# Mutating a minibinder against V-type ATP synthase subunit D

The target was V-type ATP synthase subunit D from Eubacteriales.

Target sequence: MEKLNVNPNRMELAELKSKLMVAKQGHELLKGKQDELVHRFVVVVNQSKKLRADVTEQFTGLYQEFALVGAEISPDFLEEAFMSSGNSSNIEVTEKSIMGVRVPQFDYSVSKEEISYPYSFSYTNSELDASLRKCHIMMEKIVLLAELEKTCELLTNEIEKIRRRVNALEFMTIPQLQESIRYIQMKLDENERGNLVRLIKVKNKTKKQMSK

Starting binder: SFEEILNQAVKRVIRVLAQMKEASSDDDDDDDDDDSDDASKEAAALLLQIMKESLGAMMEDVRDERRERRRRR

The two are predicted to dock like this:
Amino acid sequence: MEKLNVNPNRMELAELKSKLMVAKQGHELLKGKQDELVHRFVVVVNQSKKLRADVTEQFTGLYQEFALVGAEISPDFLEEAFMSSGNSSNIEVTEKSIMGVRVPQFDYSVSKEEISYPYSFSYTNSELDASLRKCHIMMEKIVLLAELEKTCELLTNEIEKIRRRVNALEFMTIPQLQESIRYIQMKLDENERGNLVRLIKVKNKTKKQMSK
Amino acid sequence: SFEEILNQAVKRVIRVLAQMKEASSDDDDDDDDDDSDDASKEAAALLLQIMKESLGAMMEDVRDERRERRRRR
Repeated sequence: MEKLNVNPNRMELAELKSKLMVAKQGHELLKGKQDELVHRFVVVVNQSKKLRADVTEQFTGLYQEFALVGAEISPDFLEEAFMSSGNSSNIEVTEKSIMGVRVPQFDYSVSKEEISYPYSFSYTNSELDASLRKCHIMMEKIVLLAELEKTCELLTNEIEKIRRRVNALEFMTIPQLQESIRYIQMKLDENERGNLVRLIKVKNKTKKQMSK
Repeated sequence: SFEEILNQAVKRVIRVLAQMKEASSDDDDDDDDDDSDDASKEAAALLLQIMKESLGAMMEDVRDERRERRRRR
């Protein structure tokens, strides 16, 4: 609604045209970045969906294995074995960059390849060892799933920030510059026509003065 | 359901690891390697507890009781 308070002259017109060119270039760049982020977001969402299905399937099988092992081993021993297997676990939280967006990287690992049991093996068997190994593998997958889901959240936030900037350029800044440019161009054209009329009148006035 | 248990576990994991990241991201505290190792061990213990609770919730008796309670609410 409000027009920019701009003096109509050719210098102002050139400055506004330069600003419009910069704004159009910024708009195009941001749209490109938005498209790239959306593509990456879809990739991460698909990775998350695949991992979630994998975890759900393994989770279903895992508790059945523990129920079978639990029938052969006392509950106190099973609890102690489960808690002791976690003593070798390691967790690191770092950051990585996805197209300029800082996202977390969570690394869960067991520091030794074998799971350590600090008590007698008289109640331990290969089925318990295998089940505990699967539990650590599942924890690694759950940690990765958490990483992917947090990454999706952060990518969505950045996409929305870029969308707002694109909308501001597209629906406010660029149209305002275009309207101001049209107004100044119209005033400059009218001024040129007026100058030509005055020049013609001056020439005609000079010619009449000579005749008399 | 398995999906609800997994969603809750993932949310808890994100919360634990986000707190660990905040502790290690240089608030200009006493910056010793020992503090970093303690945070990693504490986070690992919390993650293991989350796994143990999730497996317990998946057990047939607990799952059946939760479905029964959920239906009667």

All structures and outcomes here are model predictions, and none was tested experimentally.

## Round 1: Met51 to Gln, Met59 to Glu

In the binder's second helix, Met51 lay against target Phe82, Cys135, Met138 and Met139, while Met59 grazed target Tyr63. Mutating both was predicted to strongly disfavor binding. The variant could not be placed reliably, and either mutation could have been responsible. The starting design remained the template.

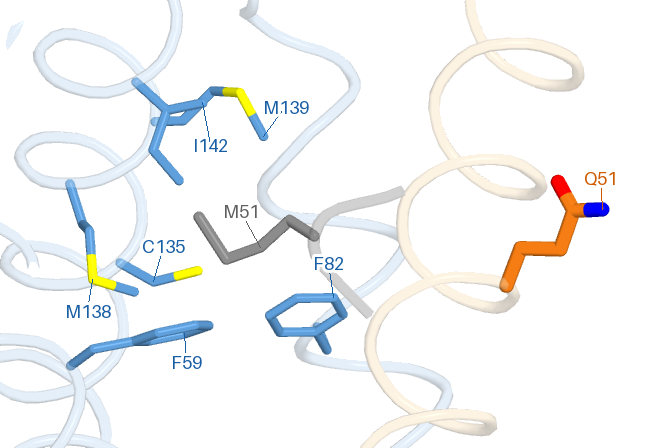
Met51 to Gln overlaid on the earlier pose, with the old side chain gray, the new one orange and target residues, including Phe82 and Met139, blue. Dashes in these pictures mark polar contacts in a single prediction; only those that persist from model to model count as bonds in the text.

## Round 2: Leu6 to Gln, Ile14 to Trp

In the first helix, Leu6 touched target Arg52, Val55, Ile142 and Leu145, and Ile14 touched target Ala146 and Lys150. Together, the mutations appeared to disfavor binding heavily in the model. No dependable pose emerged. Glutamine may have suited the largely hydrophobic site poorly, or tryptophan may have been too bulky.

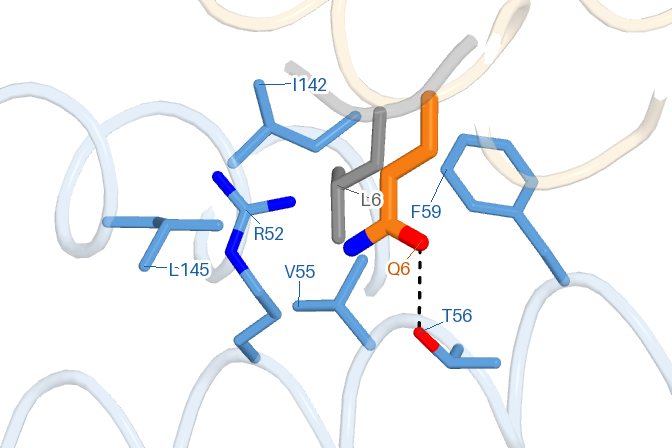
Leu6 to Gln, with target Arg52, Val55, Ile142 and Leu145.

## Round 3: Phe2 to Met, Leu47 to Arg

Binder Phe2 rested on target Thr56, and Leu47 on target Ile91 and Met139. The pair seemed to leave predicted affinity far lower. The pose was uncertain. A charge between hydrophobic residues was a plausible cause, though losing the aromatic ring may also have mattered.

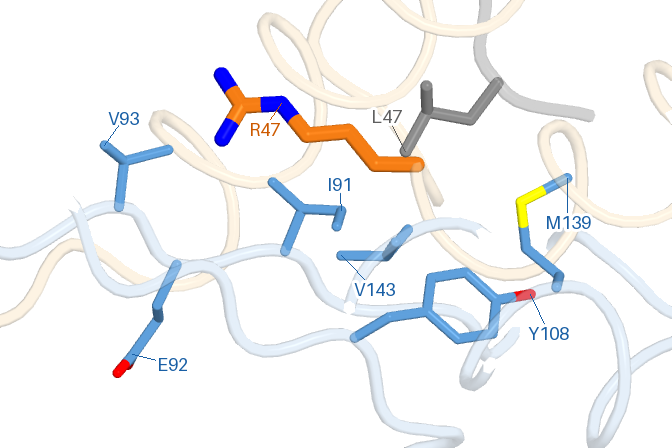
Leu47 to Arg overlaid on the earlier pose, with target Ile91 and Met139.

## Round 4: Ser54 to Ile

Ser54, in the binder's second helix, had no lasting target contact. This mutation was predicted to favor binding, and the variant became the template. Ile54 met target Phe59, probably adding hydrophobic burial that serine could not supply. Nearby, binder Gly56 gained a backbone hydrogen bond to target Glu79, while binder Lys52 lost its salt bridge to that residue.

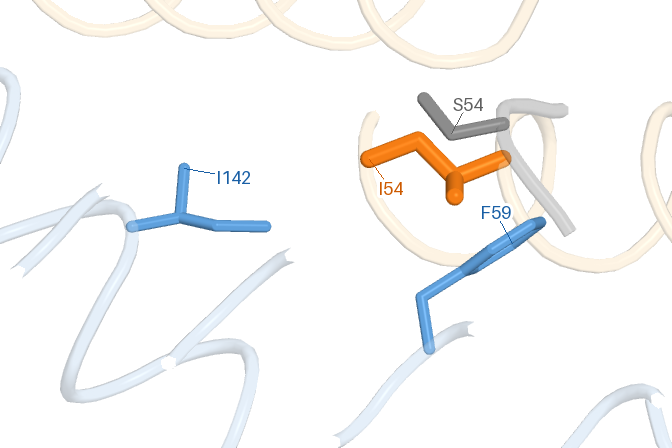
Ser54 to Ile, with target Phe59 and Ile142.

## Round 5: Val10 to Glu, Leu47 to Val

Binder Val10 sat against target Leu145, Ala146 and Glu149, and Leu47 against target Ile91 and Met139. Taken together, the mutations appeared to strongly disfavor modelled binding. No reliable placement was found. Glu10 may have been repelled by target Glu149, or the shorter Val47 may have left a gap.

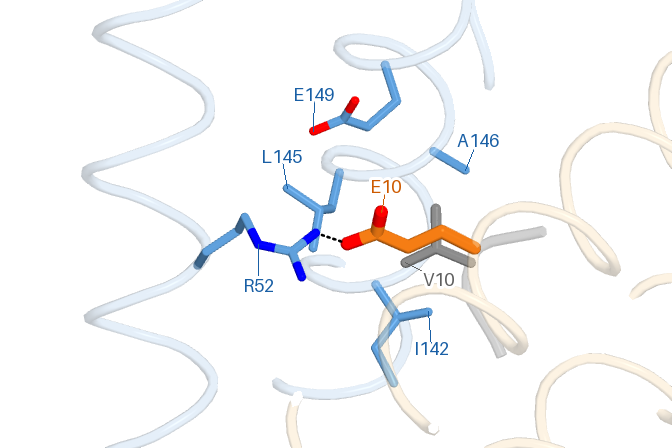
Val10 to Glu, with target Leu145, Ala146 and Glu149.

## Round 6: Gly56 to Pro

The backbone of binder Gly56 was hydrogen-bonded to target Glu79. Proline seemed to leave predicted affinity much lower. It made no persistent target contact, and binder Leu48 and Lys52 lost touch with target Gly86 and Met83, respectively. Lacking an amide hydrogen, proline cannot donate a backbone hydrogen bond, and it probably strained the helix.

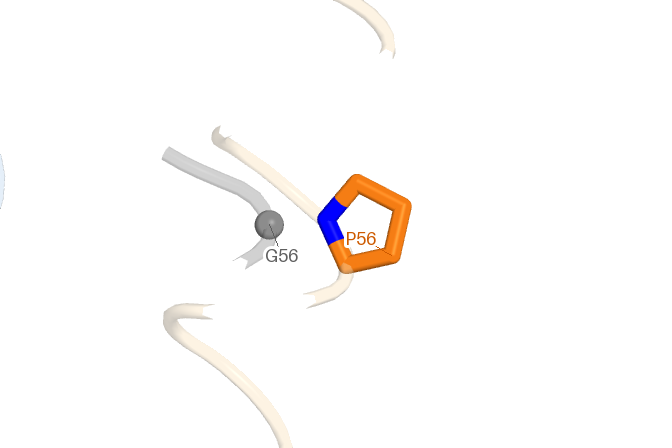
Gly56 to Pro, with the old binder overlaid on the new pose and no target residue near enough to draw.

## Round 7: Ile54 to Gln, Arg63 to Pro

Binder Ile54 leaned on target Phe59, while Arg63 only brushed target Pro75 and Asp76. These second-helix mutations were predicted to disfavor binding sharply. The complex could not be modelled with confidence. Lost hydrophobic contact and a proline-distorted helix were both plausible causes.

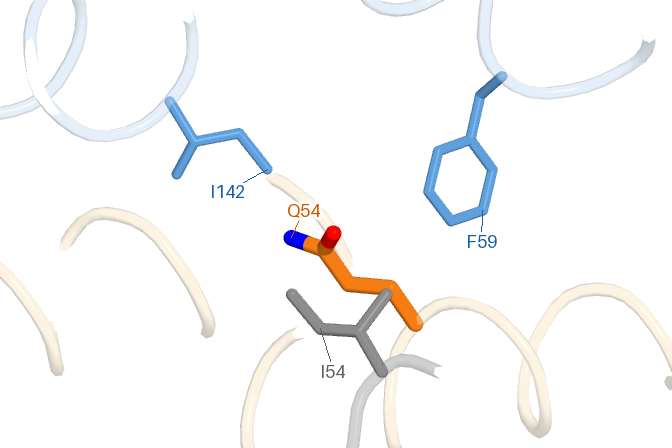
Ile54 to Gln, with target Phe59 and Ile142.

## Round 8: Ile14 to Tyr, Leu47 to Arg

Binder Ile14 contacted target Ala146 and Lys150, and Leu47 contacted target Ile91 and Met139. In combination, the mutations appeared highly unfavorable for computed binding. Tyr14 reached target Pro104 and Phe106, and Arg47 hydrogen-bonded to target Ser89 and the Gly86 backbone. However, binder Met20 lost target Ile91 and Val93, suggesting that the larger side chains disturbed existing hydrophobic packing.

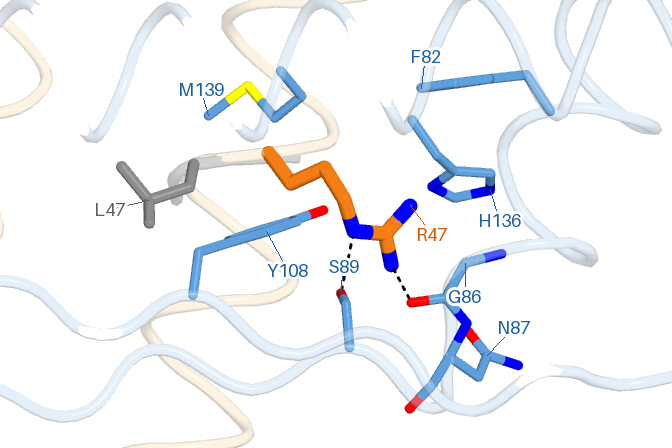
Leu47 to Arg, with target Phe82, Gly86, Ser89 and Met139.

## Round 9: Ile54 to Gly

Binder Ile54 bore against target Phe59. Removing its side chain seemed to leave predicted affinity lower. Gly54 scarcely reached the ring, supporting the idea that hydrophobic bulk helped here. Glycine may also have loosened the helix.

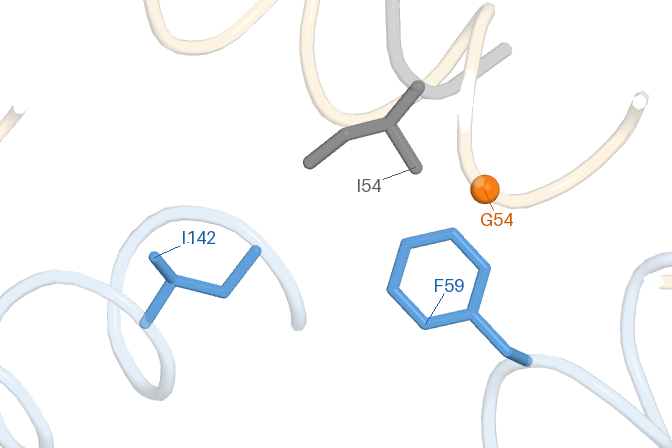
Ile54 to Gly, with target Phe59 and Ile142.

## Round 10: Val13 to Phe

Val13, in the binder's first helix, nestled against target Val143 and Ala146. The mutation was predicted to strongly disfavor binding. No trustworthy pose was obtained, possibly because the ring could not fit a space suited to valine.

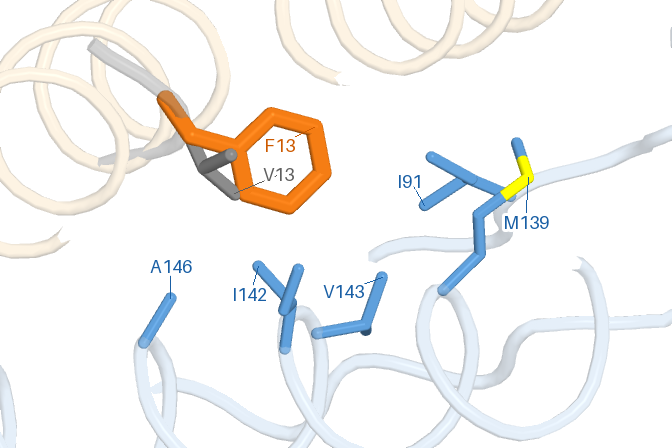
Val13 to Phe, with target Ile142, Val143 and Ala146.

## Round 11: Ser40 to Ala, Ile54 to Met

Binder Ser40 hydrogen-bonded to the backbone of target Ile91, and Ile54 touched target Phe59. Together, the mutations appeared roughly binding-neutral in the model, and the template was kept. Ala40 lost the hydrogen bond, while Met54 lay against target Ile142 instead. The bond may have been dispensable and methionine an adequate substitute, unless opposing effects cancelled.

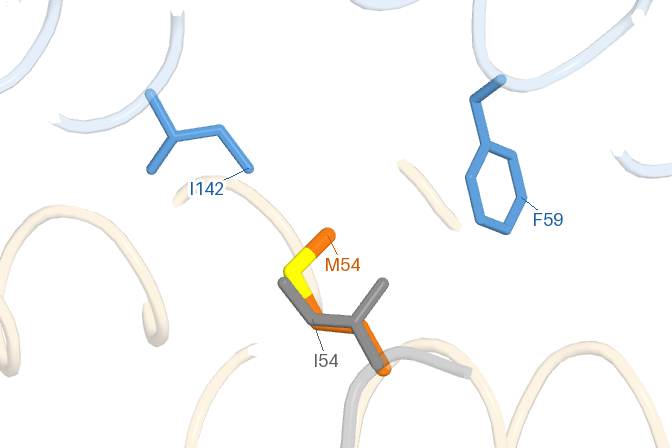
Ile54 to Met, with target Phe59 and Ile142.

## Round 12: Lys21 to Ala

Lys21, in the binder's first helix, touched target Val93 and formed a salt bridge with target Glu95. Alanine seemed to leave predicted affinity higher, and this variant became the template. Ala21 kept the Val93 contact without the salt bridge. The contacts did not readily explain the gain, though alanine may have stabilized the helix.

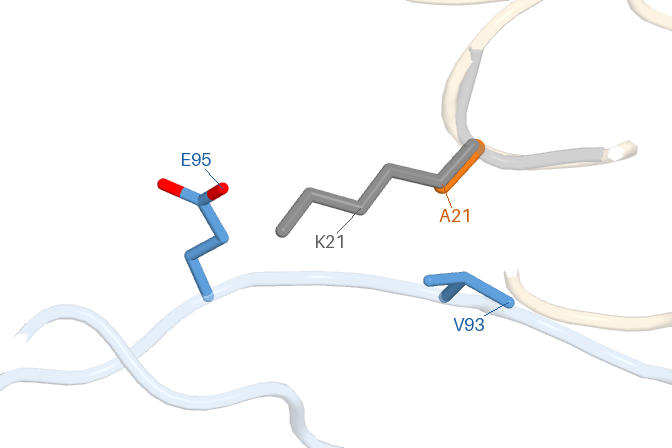
Lys21 to Ala, with target Val93 and Glu95.

## Round 13: Met51 to Glu, Arg66 to Glu

Binder Met51 lay among target Phe59, Phe82, Cys135, Met138 and Met139, while Arg66 skimmed target Phe66, Ala71 and Pro75. The pair was predicted to favor binding and was carried into the template. Glu51 stayed against Phe82, Cys135 and Met139 and hydrogen-bonded to target His136, including its backbone. Glu66 settled against target Ala71. The new hydrogen bonding may have helped, but the mutations were not assessed separately.

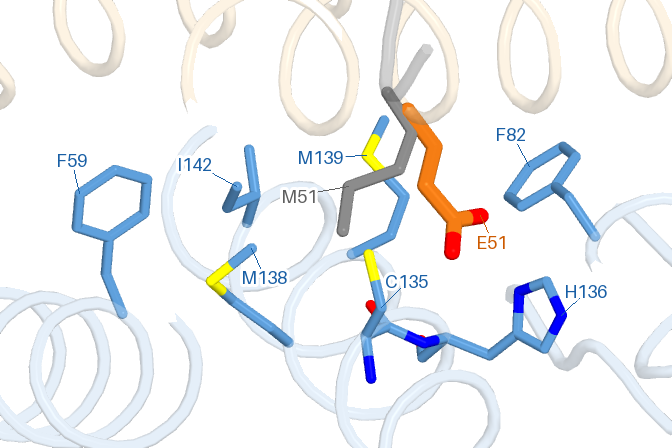
Met51 to Glu, with target Phe82, Cys135, His136 and Met139.

## Round 14: Glu51 to His

Binder Glu51 was hydrogen-bonded to target His136, beside Phe82, Cys135 and Met139. Taken on its own, histidine appeared to strongly disfavor modelled binding. The pose became unreliable, perhaps because the ring reproduced neither the shape nor the charge of glutamate.

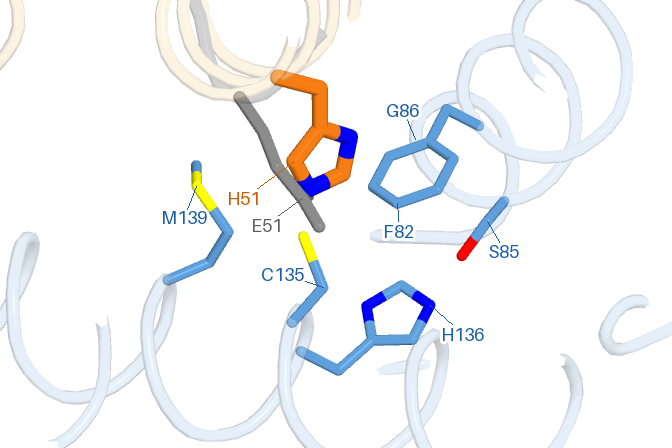
Glu51 to His, with target Phe82, His136 and Met139.

## Round 15: Ala43 to Arg

Ala43, in the binder's second helix, made glancing contact with target Ile91. Arginine seemed to leave predicted affinity far lower. The binder could not be confidently positioned. A long, charged side chain may have crowded the target strand.

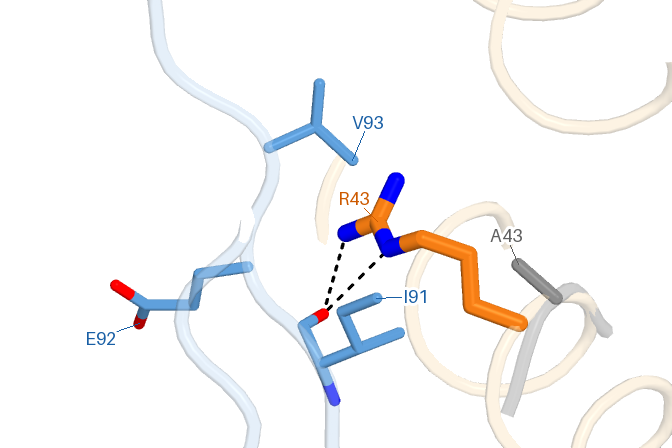
Ala43 to Arg, with target Ile91, Glu92 and Val93.

## Round 16: Glu51 to Gln

Binder Glu51 hydrogen-bonded to target His136 and touched Phe82, Cys135 and Met139. Its replacement was predicted to disfavor binding heavily. Gln51 lost His136 and bonded to the backbone of target Cys135 instead, while the salt bridge between binder Lys52 and target Glu79 disappeared. Since the side chains are nearly the same size, the carboxylate itself probably mattered.

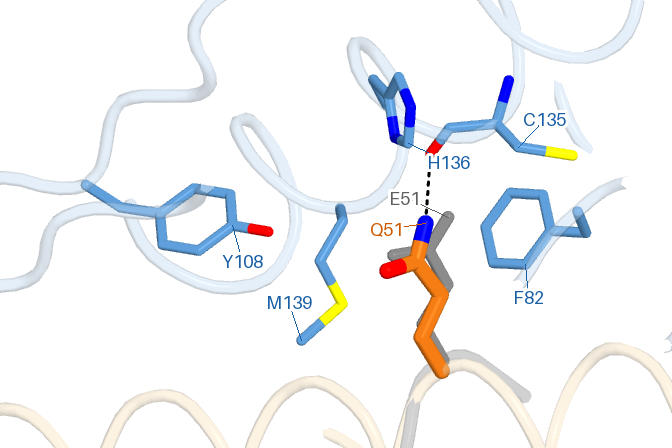
Glu51 to Gln, with target Phe82, Cys135, His136 and Met139.

## The final design

The best design came from round 13 and carried Lys21 to Ala, Met51 to Glu, Ser54 to Ile and Arg66 to Glu. It was predicted to bind far better than the starting design, with a confidently modelled interface.

Final binder: SFEEILNQAVKRVIRVLAQMAEASSDDDDDDDDDDSDDASKEAAALLLQIEKEILGAMMEDVRDEERERRRRR

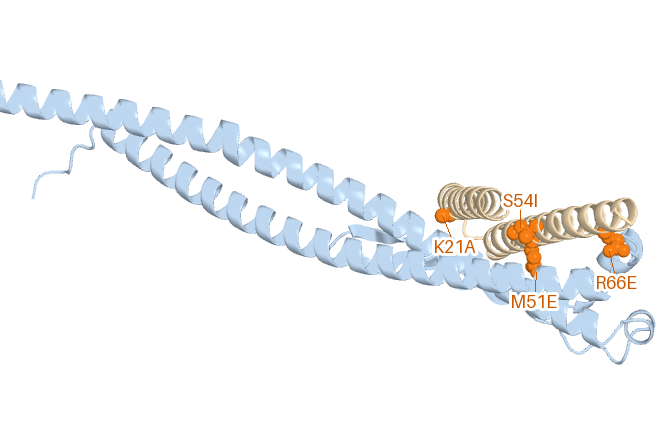
The whole final complex, with the target pale blue, the binder pale orange and side chains differing from the start as orange spheres.

## What this target wants from a binder

The predictions favored two helices with closely fitted hydrophobic faces. On the first, binder Phe2, Leu6, Val10, Val13 and Ile14 covered the target helices around Val55 and Ile142 to Lys150, while Leu17 and Met20 met target Ile91 and Val93. On the second, Leu47 lay against target Ile91 and Met139, and Leu55, Met58, Met59 and Val62 surrounded target Phe66.

Among polar contacts, the predictions favored glutamate at binder position 51, facing target His136, over glutamine or histidine. The final model also paired binder Asn7, Lys52 and Arg70 with target Arg52, Glu79 and Glu72, respectively. Binder position 54 did better with isoleucine than with serine or glycine, although it ended without a clear target contact, and position 21 did better with alanine than with lysine.

The predictions argued against phenylalanine at binder position 13, arginine at 43 and proline at 56. Polar or charged residues at 6, 10 and 47 and large aromatics at 14 also looked risky, though these were only tried alongside other mutations.